# Designing a nanobody against an HPF/RaiA family protein

The target is an HPF/RaiA family ribosome-associated protein from Aromatoleum.

Target sequence: MEVLVEAPRRTASRLSKAIHARLRFALRRLGWLVPRAVVRLSEVERDAGDAGKRCEVRLNVVGTGDVVVAATSRDWLQSIDDALRSAARRLERKYRRVYAG

Starting nanobody, numbered sequentially along the chain: EVQLVESGGGLVQAGGSLRLSCVASGITIEYSANAWYRQPPGNERDWVATIRGSIKLYADSVKGRFTVSRDNAKNTLYLQMNSLEPEDTATYYCWDDDANIWGQGTLVTVSS

Modelled complex:
């Protein structure tokens, strides 16, 4: 699985190793279906002035359309874990519907 | 030492057939997922086919023409390529999921 991390320069440098490890763990059962994953980190501003840390995960899934999910939190690792959990659940449903069923 | 070694590439005319082999050593592929990828000249590596147990998956561009298979006794992955087109010209790589390793590639050239 090829993993691409797209983020502001300092954030990507700090978090890349953690993202790779967490992604590998989240996809440990079905990662063989995912030749490429893109994890995009961005900061979003909310009306209350709070900075949101958004993680978008795109999984290229062999033989079918992509899984695209996102999560926002005040903490990068929280938003990453939330997005990865959502991506893993989506991949599980796609697997049962398209491949195992 | 864990290795994957592809063979069976060559020059073939459009409409022809080739069978690629990928011999694994240092690992057992039977319970892993294995895949074929290809890299056309000057382009990125594209997925071709994946096998895991009884499950076989194919890229739309090769469905009905290519068949992936394994011989577990020989620890070997195969790609049968029929009805070859010039667009199938590429270096073909095999991949093993458990070891996360690639072979060195075998060149397939399909001429008009």
């Amino acid at each position: 699985m090829e993993v691409l991390v797209e983020a502001p320069r300092r954030t990507a440098s700090r978090l890349s190793k953690a993202i790779h490890a967490r992604l590998r763990f989240a996809l440990r059962r079905l990662g063989w279906l995912v030749p490429r994953a893109v994890v995009r980190l961005s900061e979003v501003e909310r009306d209350a002035g709070d900075a949101g840390k958004r993680c978008e995960v795109r999984l290229n899934v062999v033989g079918t359309g992509d899984v695209v999910v996102a999560a926002t939190s005040r903490d990068w690792l929280q938003s990453i874990d939330d997005a990865l959990r959502s991506a893993a659940r989506r991949l599980e449903r796609k697997y049962r519907r398209v491949y195992a069923g | 030492e864990v290795q994957l070694v592809e063979s069976g590439g060559g020059l073939v005319q459009a409409g022809g057939s080739l069978r690629l082999s990928c011999v694994a050593s240092g690992i057992t592929i039977e319970y892993s997922a294995n895949a074929w990828y290809r890299q056309p000249p000057g382009n990125e590596r594209d997925w071709v086919a994946t096998i895991r147990g009884s499950i076989k998956l194919y890229a739309d561009s090769v469905k009905g023409r290519f068949t992936v298979s394994r011989d577990n006794a020989k620890n070997t992955l195969y790609l049968q390529m029929n009805s070859l087109e010039p667009e199938d010209t590429a270096t073909y790589y095999c991949w093993d999921d458990d070891a996360n390793i690639w072979g060195q590639g075998t060149l397939v050239t399909v001429s008009s």

All structures and effects on binding described here come from computation, not from experiment.

## The CDRs around target W32

What does R52T+D97T do to the starting nanobody? It brings a large predicted loss. R52 in CDR2 and D97 in CDR3 both rest against target W32. With threonines replacing these charged residues, the mutant cannot be placed reliably, so its contacts are unknown.

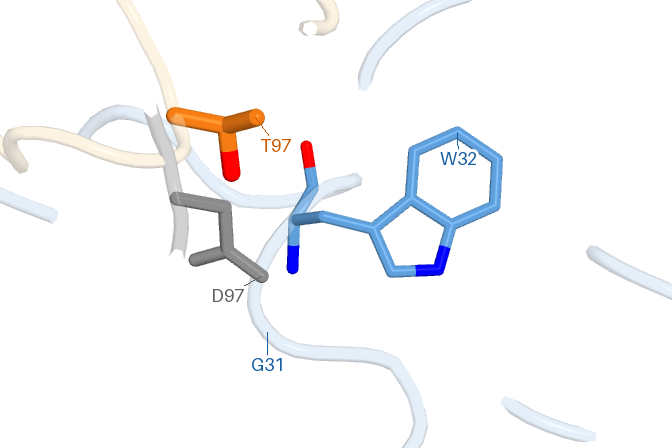
D97T beside target G31 and W32, with the old side chain gray, the new one orange and target residues blue. Each close-up shows one of several predicted models, with close polar atoms joined by dashes; the description keeps to bonds found in a majority of the models.

How does R52G+I55V fare in CDR2? Predicted affinity falls steeply. Glycine removes the arginine side chain lying against target W32, while valine shortens an isoleucine that only grazes target W32 and Y95. No dependable binding mode emerges.

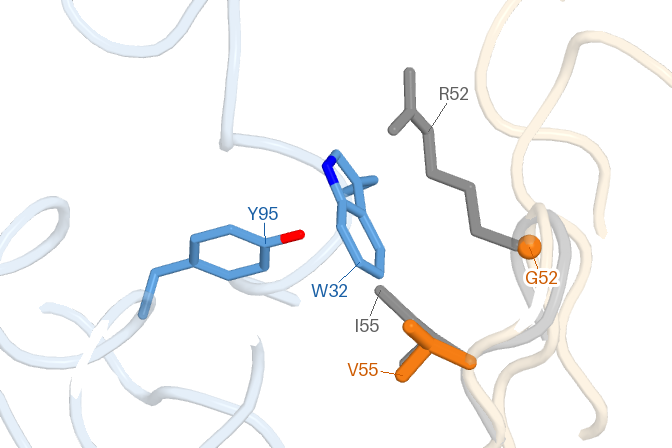
R52G and I55V near target W32 and Y95, overlaid on the earlier pose.

What about A33W+L57P+Y58A? This mutant badly underperforms in silico. Originally, A33 in CDR1 touches target W32, L57 in CDR2 meets target Y99, and Y58 has no consistent partner. Tryptophan may crowd W32, or proline may distort the backbone, but the resulting complex is too uncertain to tell.

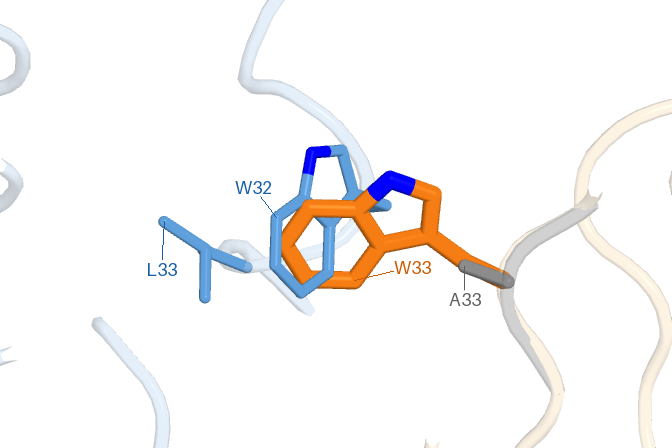
A33W near target W32 and L33, overlaid on the earlier pose.

Where does R52N+L57Y+D97E lead? Predicted binding is sharply reduced. Both positions 52 and 97 face target W32, and 57 faces target Y99, but the new residues settle into no credible arrangement. The starting nanobody remains the current lead.

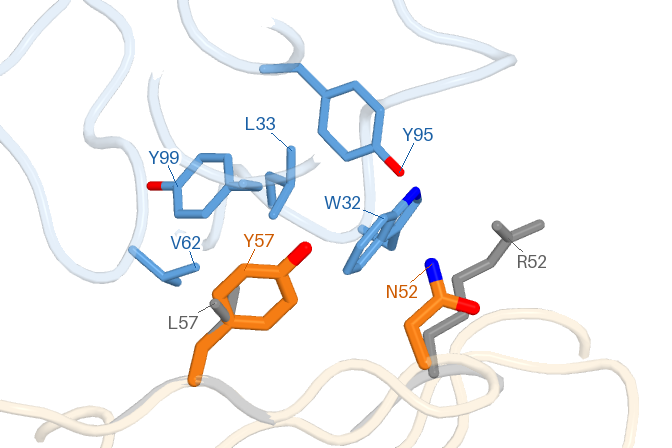
R52N and L57Y with target W32, L33, V62, Y95 and Y99, overlaid on the earlier pose.

What does A33S do by itself? It gives a predicted gain and becomes the current lead. Serine touches target W32 as alanine does, but other contacts change. Framework Y37 gains hydrogen bonds to the backbone of target M1 and P35, and N100 in CDR3 meets target R24. Meanwhile, L57 leaves target Y99 and D97 loosens from W32. The added hydroxyl may help indirectly, by altering how the nanobody sits.

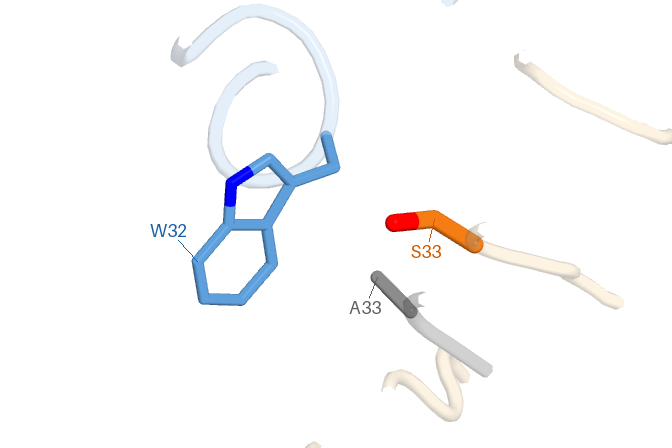
A33S beside target W32.

## CDR3, target R24 and the neighboring loops

What happens when D97F+N100D is added? Predicted affinity rises, and both mutations join the current lead. Where D97 only brushes target W32, F97 lies against target R28, G31 and W32 and makes a backbone hydrogen bond with target R24. An aromatic ring plausibly covers this surface better than a carboxylate. D100 keeps the contact with R24 and adds a complementary charge, so either mutation could contribute.

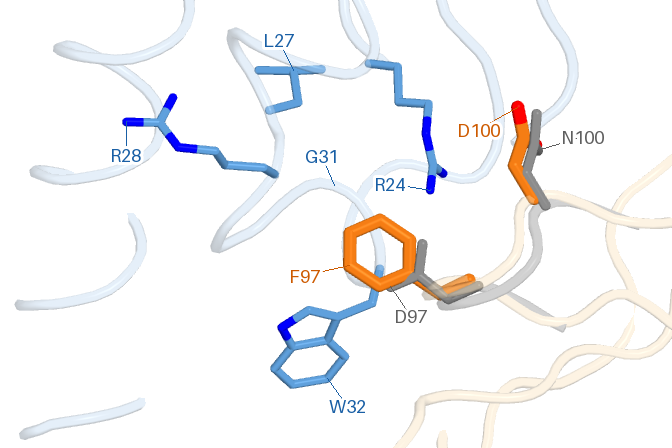
D97F and N100D with target R24, L27, R28, G31 and W32.

How does S33A+G53D+F97D compare? The predicted loss is large. Position 33 still touches target W32, and CDR2 position 53 has no steady partner either way, but D97 keeps only W32 of phenylalanine's partners. The nanobody shifts, gaining contacts through W47, T50 and L57 while losing the Y37 hydrogen bonds and a salt bridge from framework R45 to target E2. Undoing earlier mutations probably matters, though G53D may too.

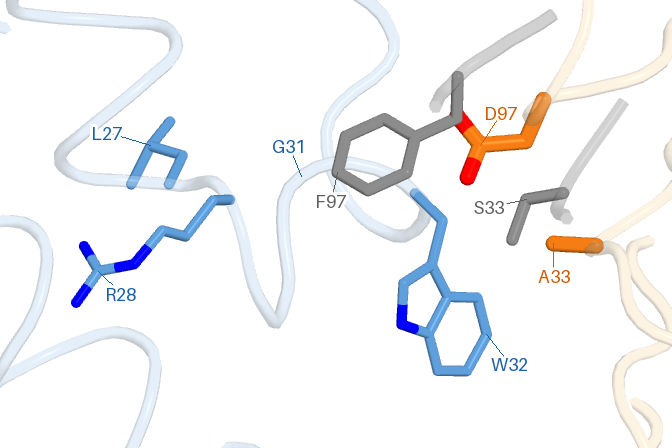
F97D and S33A with target L27, R28, G31 and W32.

What follows from S33D+W95S+D100M? Predicted binding drops far below the current lead's. The mutant puts a charge beside target W32, removes the CDR3 tryptophan resting on target M1, and takes the acid away from target R24. Any of these could explain why it finds no convincing placement.

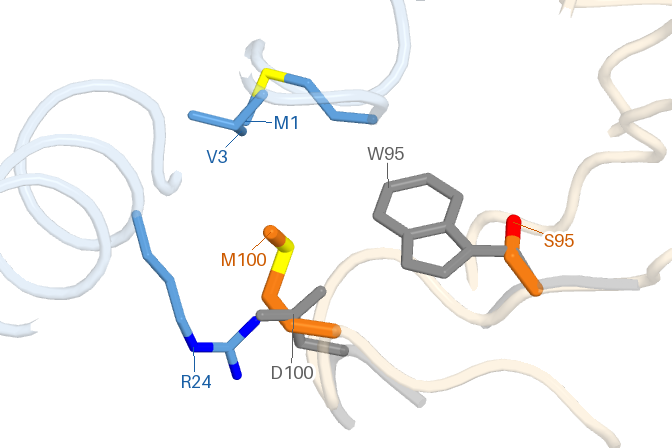
W95S and D100M with target M1, V3 and R24, overlaid on the earlier pose.

And R52V+L57Y+D100E? It underperforms heavily in silico. In the current lead, these positions touch target W32, V62 and R24, respectively. Valine shortens the first side chain and the other two grow, but the modelled complex is too doubtful to show which change matters.

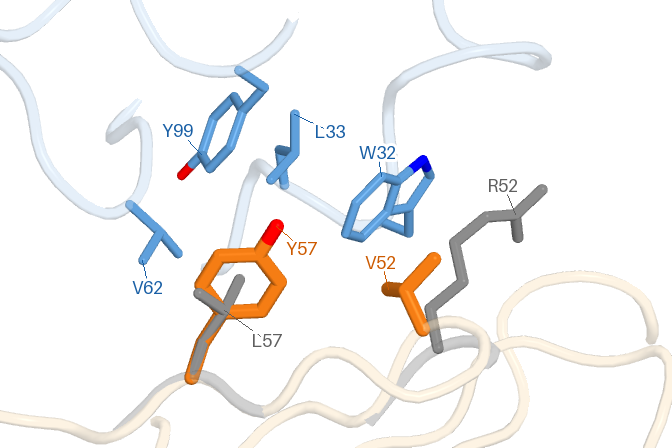
R52V and L57Y with target W32, L33, V62 and Y99, overlaid on the earlier pose.

What does F97S+D98R do within CDR3? Predicted affinity falls a long way, and the binding mode becomes uncertain. Both original residues make backbone hydrogen bonds with target R24. Serine gives up the ring against target R28, G31 and W32, while arginine brings positive charge toward a patch that may repel it.

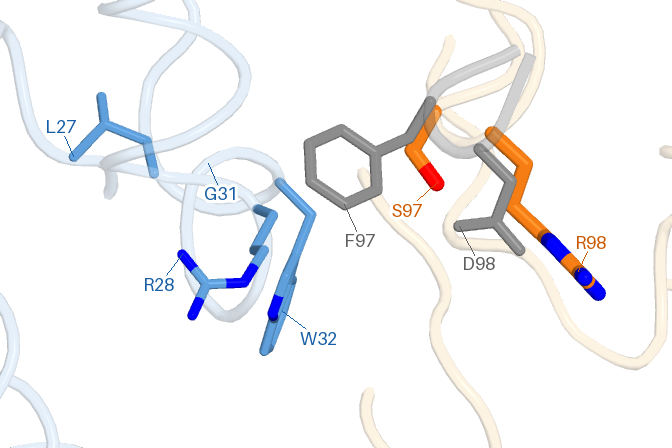
F97S and D98R with target L27, R28, G31 and W32.

How does the same loop respond to F97P+A99V? The result is a large predicted loss, without a trustworthy docking. Proline removes the aromatic ring and constrains the backbone that bonds with target R24. Valine enlarges a residue that only skims R24, and its share is unknown.

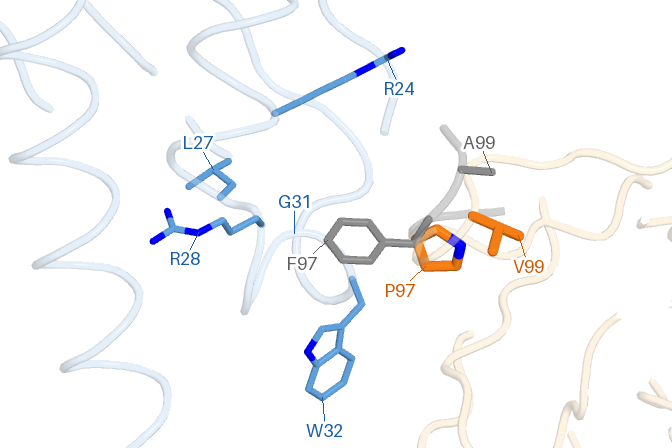
F97P and A99V with target R24, L27, R28, G31 and W32.

## CDR2 and the target's W32, V62 and Y99 patch

What does R52L do alone? Predicted binding is greatly reduced, and the mutant has no well-defined position on the target. Hydrophobicity alone is apparently not enough beside target W32. Arginine offers greater reach and a flat, charged tip that can stack on an aromatic ring.

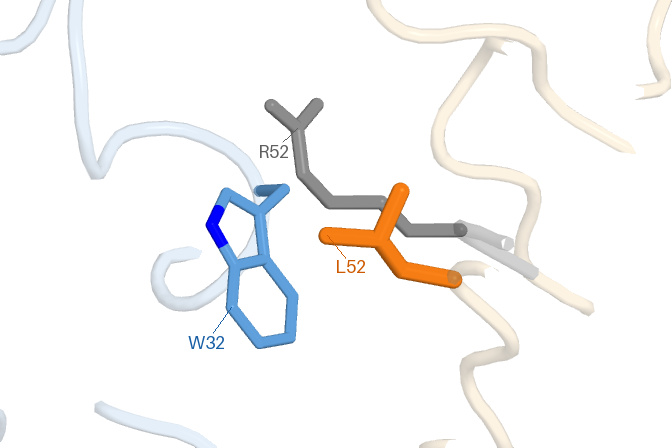
R52L beside target W32.

What about a small polar residue, R52S? Here too the predicted loss is large. Serine still touches target W32, and binder L57 and W95 pick up target Y99 and W32, respectively. However, the Y37 hydrogen bonds and the R45 salt bridge disappear. Arginine may therefore help hold the whole nanobody in register, and it stays.

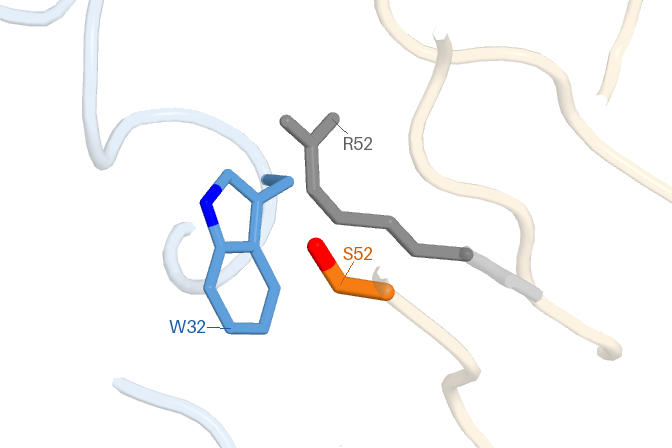
R52S beside target W32.

What comes of I55V+L57F+A99S? This mutant outperforms in silico and becomes the current lead. L57 touches only target V62, whereas F57 spans target W32, L33, V62 and Y99. V55 loses isoleucine's contact with W32, and position 99 in CDR3 still only grazes target R24. The ring filling a hydrophobic patch is the likeliest explanation, although all three mutations carry forward together.

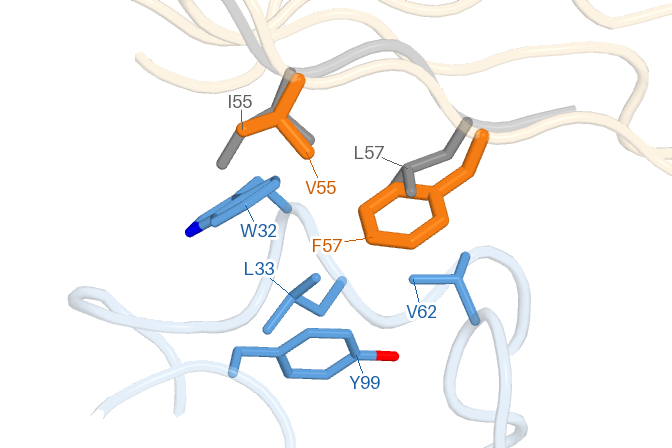
L57F and I55V with target W32, L33, V62 and Y99.

## The flanks at target R24 and Y99

What does lengthening the acid with D100E do? Predicted affinity falls. Glutamate keeps the contact with target R24 and even adds a salt bridge, but F97 loses its backbone hydrogen bond with that arginine. The longer side chain may draw R24 away from a more useful arrangement, so D100 stays.

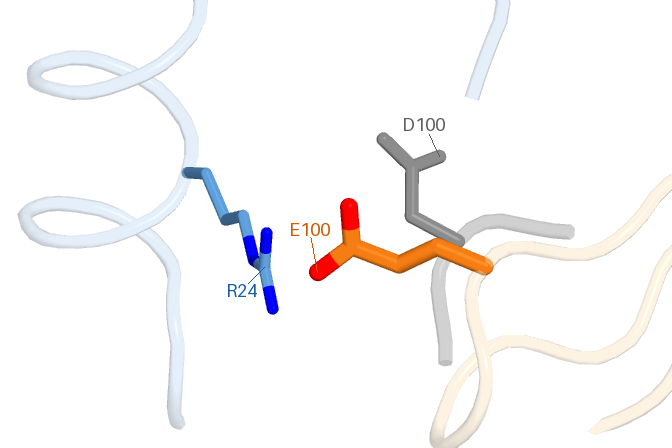
D100E beside target R24.

How does F57I compare with the current lead? It underperforms in silico. Isoleucine retains target V62 but loses W32, L33 and Y99. This single mutation suggests that the ring's breadth matters beyond being hydrophobic.

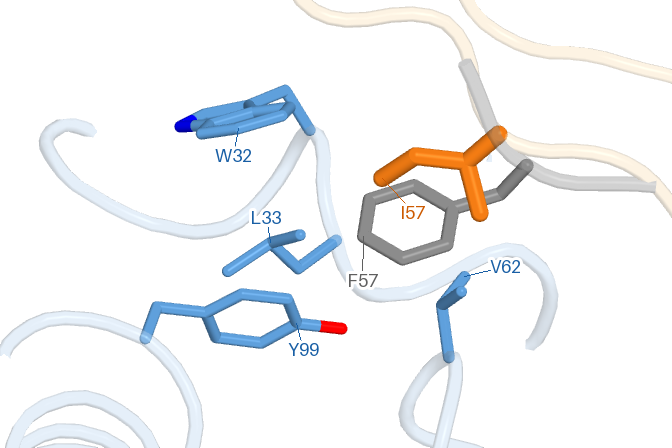
F57I with target W32, L33, V62 and Y99.

What happens with S33A+F57H? Predicted binding is essentially unchanged, and the current lead is kept. Alanine touches target W32 as serine does, while histidine holds target V62 and Y99 but gives up W32 and L33. A smaller ring may suffice, and serine may matter less in this setting, though the two effects could offset each other.

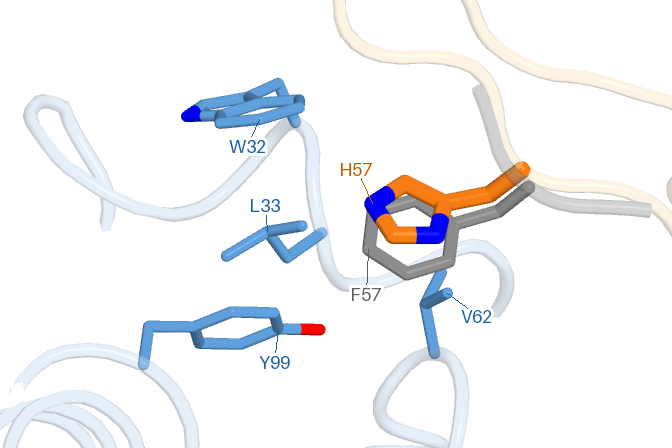
F57H with target W32, L33, V62 and Y99.

## What this target wants from a binder

The best design carries A33S+I55V+L57F+D97F+A99S+N100D. Its modelled interface is confident, and its predicted binding is far better than the starting nanobody's.

Final sequence: EVQLVESGGGLVQAGGSLRLSCVASGITIEYSSNAWYRQPPGNERDWVATIRGSVKFYADSVKGRFTVSRDNAKNTLYLQMNSLEPEDTATYYCWDFDSDIWGQGTLVTVSS

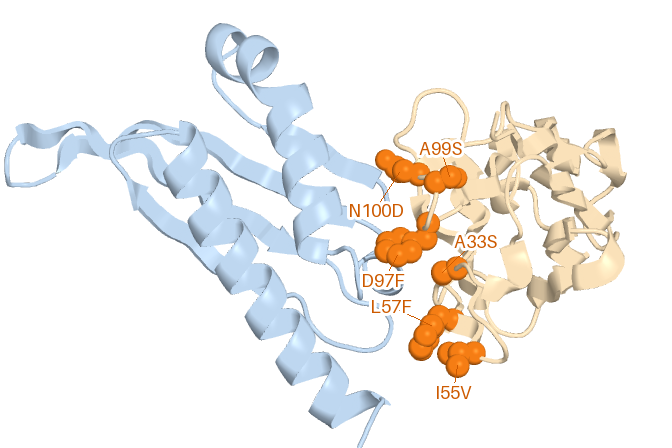
The final complex, with the target pale blue, the binder pale orange and side chains that differ from the start as orange spheres.

The predictions favor surrounding target W32 with a small residue at binder position 33, arginine at 52, and aromatic rings at 57 and 97. The ring at 57 also reaches target V62 and Y99, while F97 covers target R28 and G31. At target R24, they favor backbone hydrogen bonds involving binder F97 and D98, with aspartate rather than glutamate at 100.

The rest of the modelled interface leans on the framework. Binder Y37 bonds to the backbone of target M1 and P35, W47 rests on target P35 and V62, and E44 and R45 pair with target R36 and E2, respectively. These framework residues are never mutated here, so their importance is inferred from contacts.

The predictions argue against replacing R52 or using isoleucine at 57. Combinations that remove F97 or W95, or put a bulky or charged residue at 33, also fare poorly. A new contact, even a salt bridge, can bring a predicted loss when it comes at the expense of existing hydrogen bonds.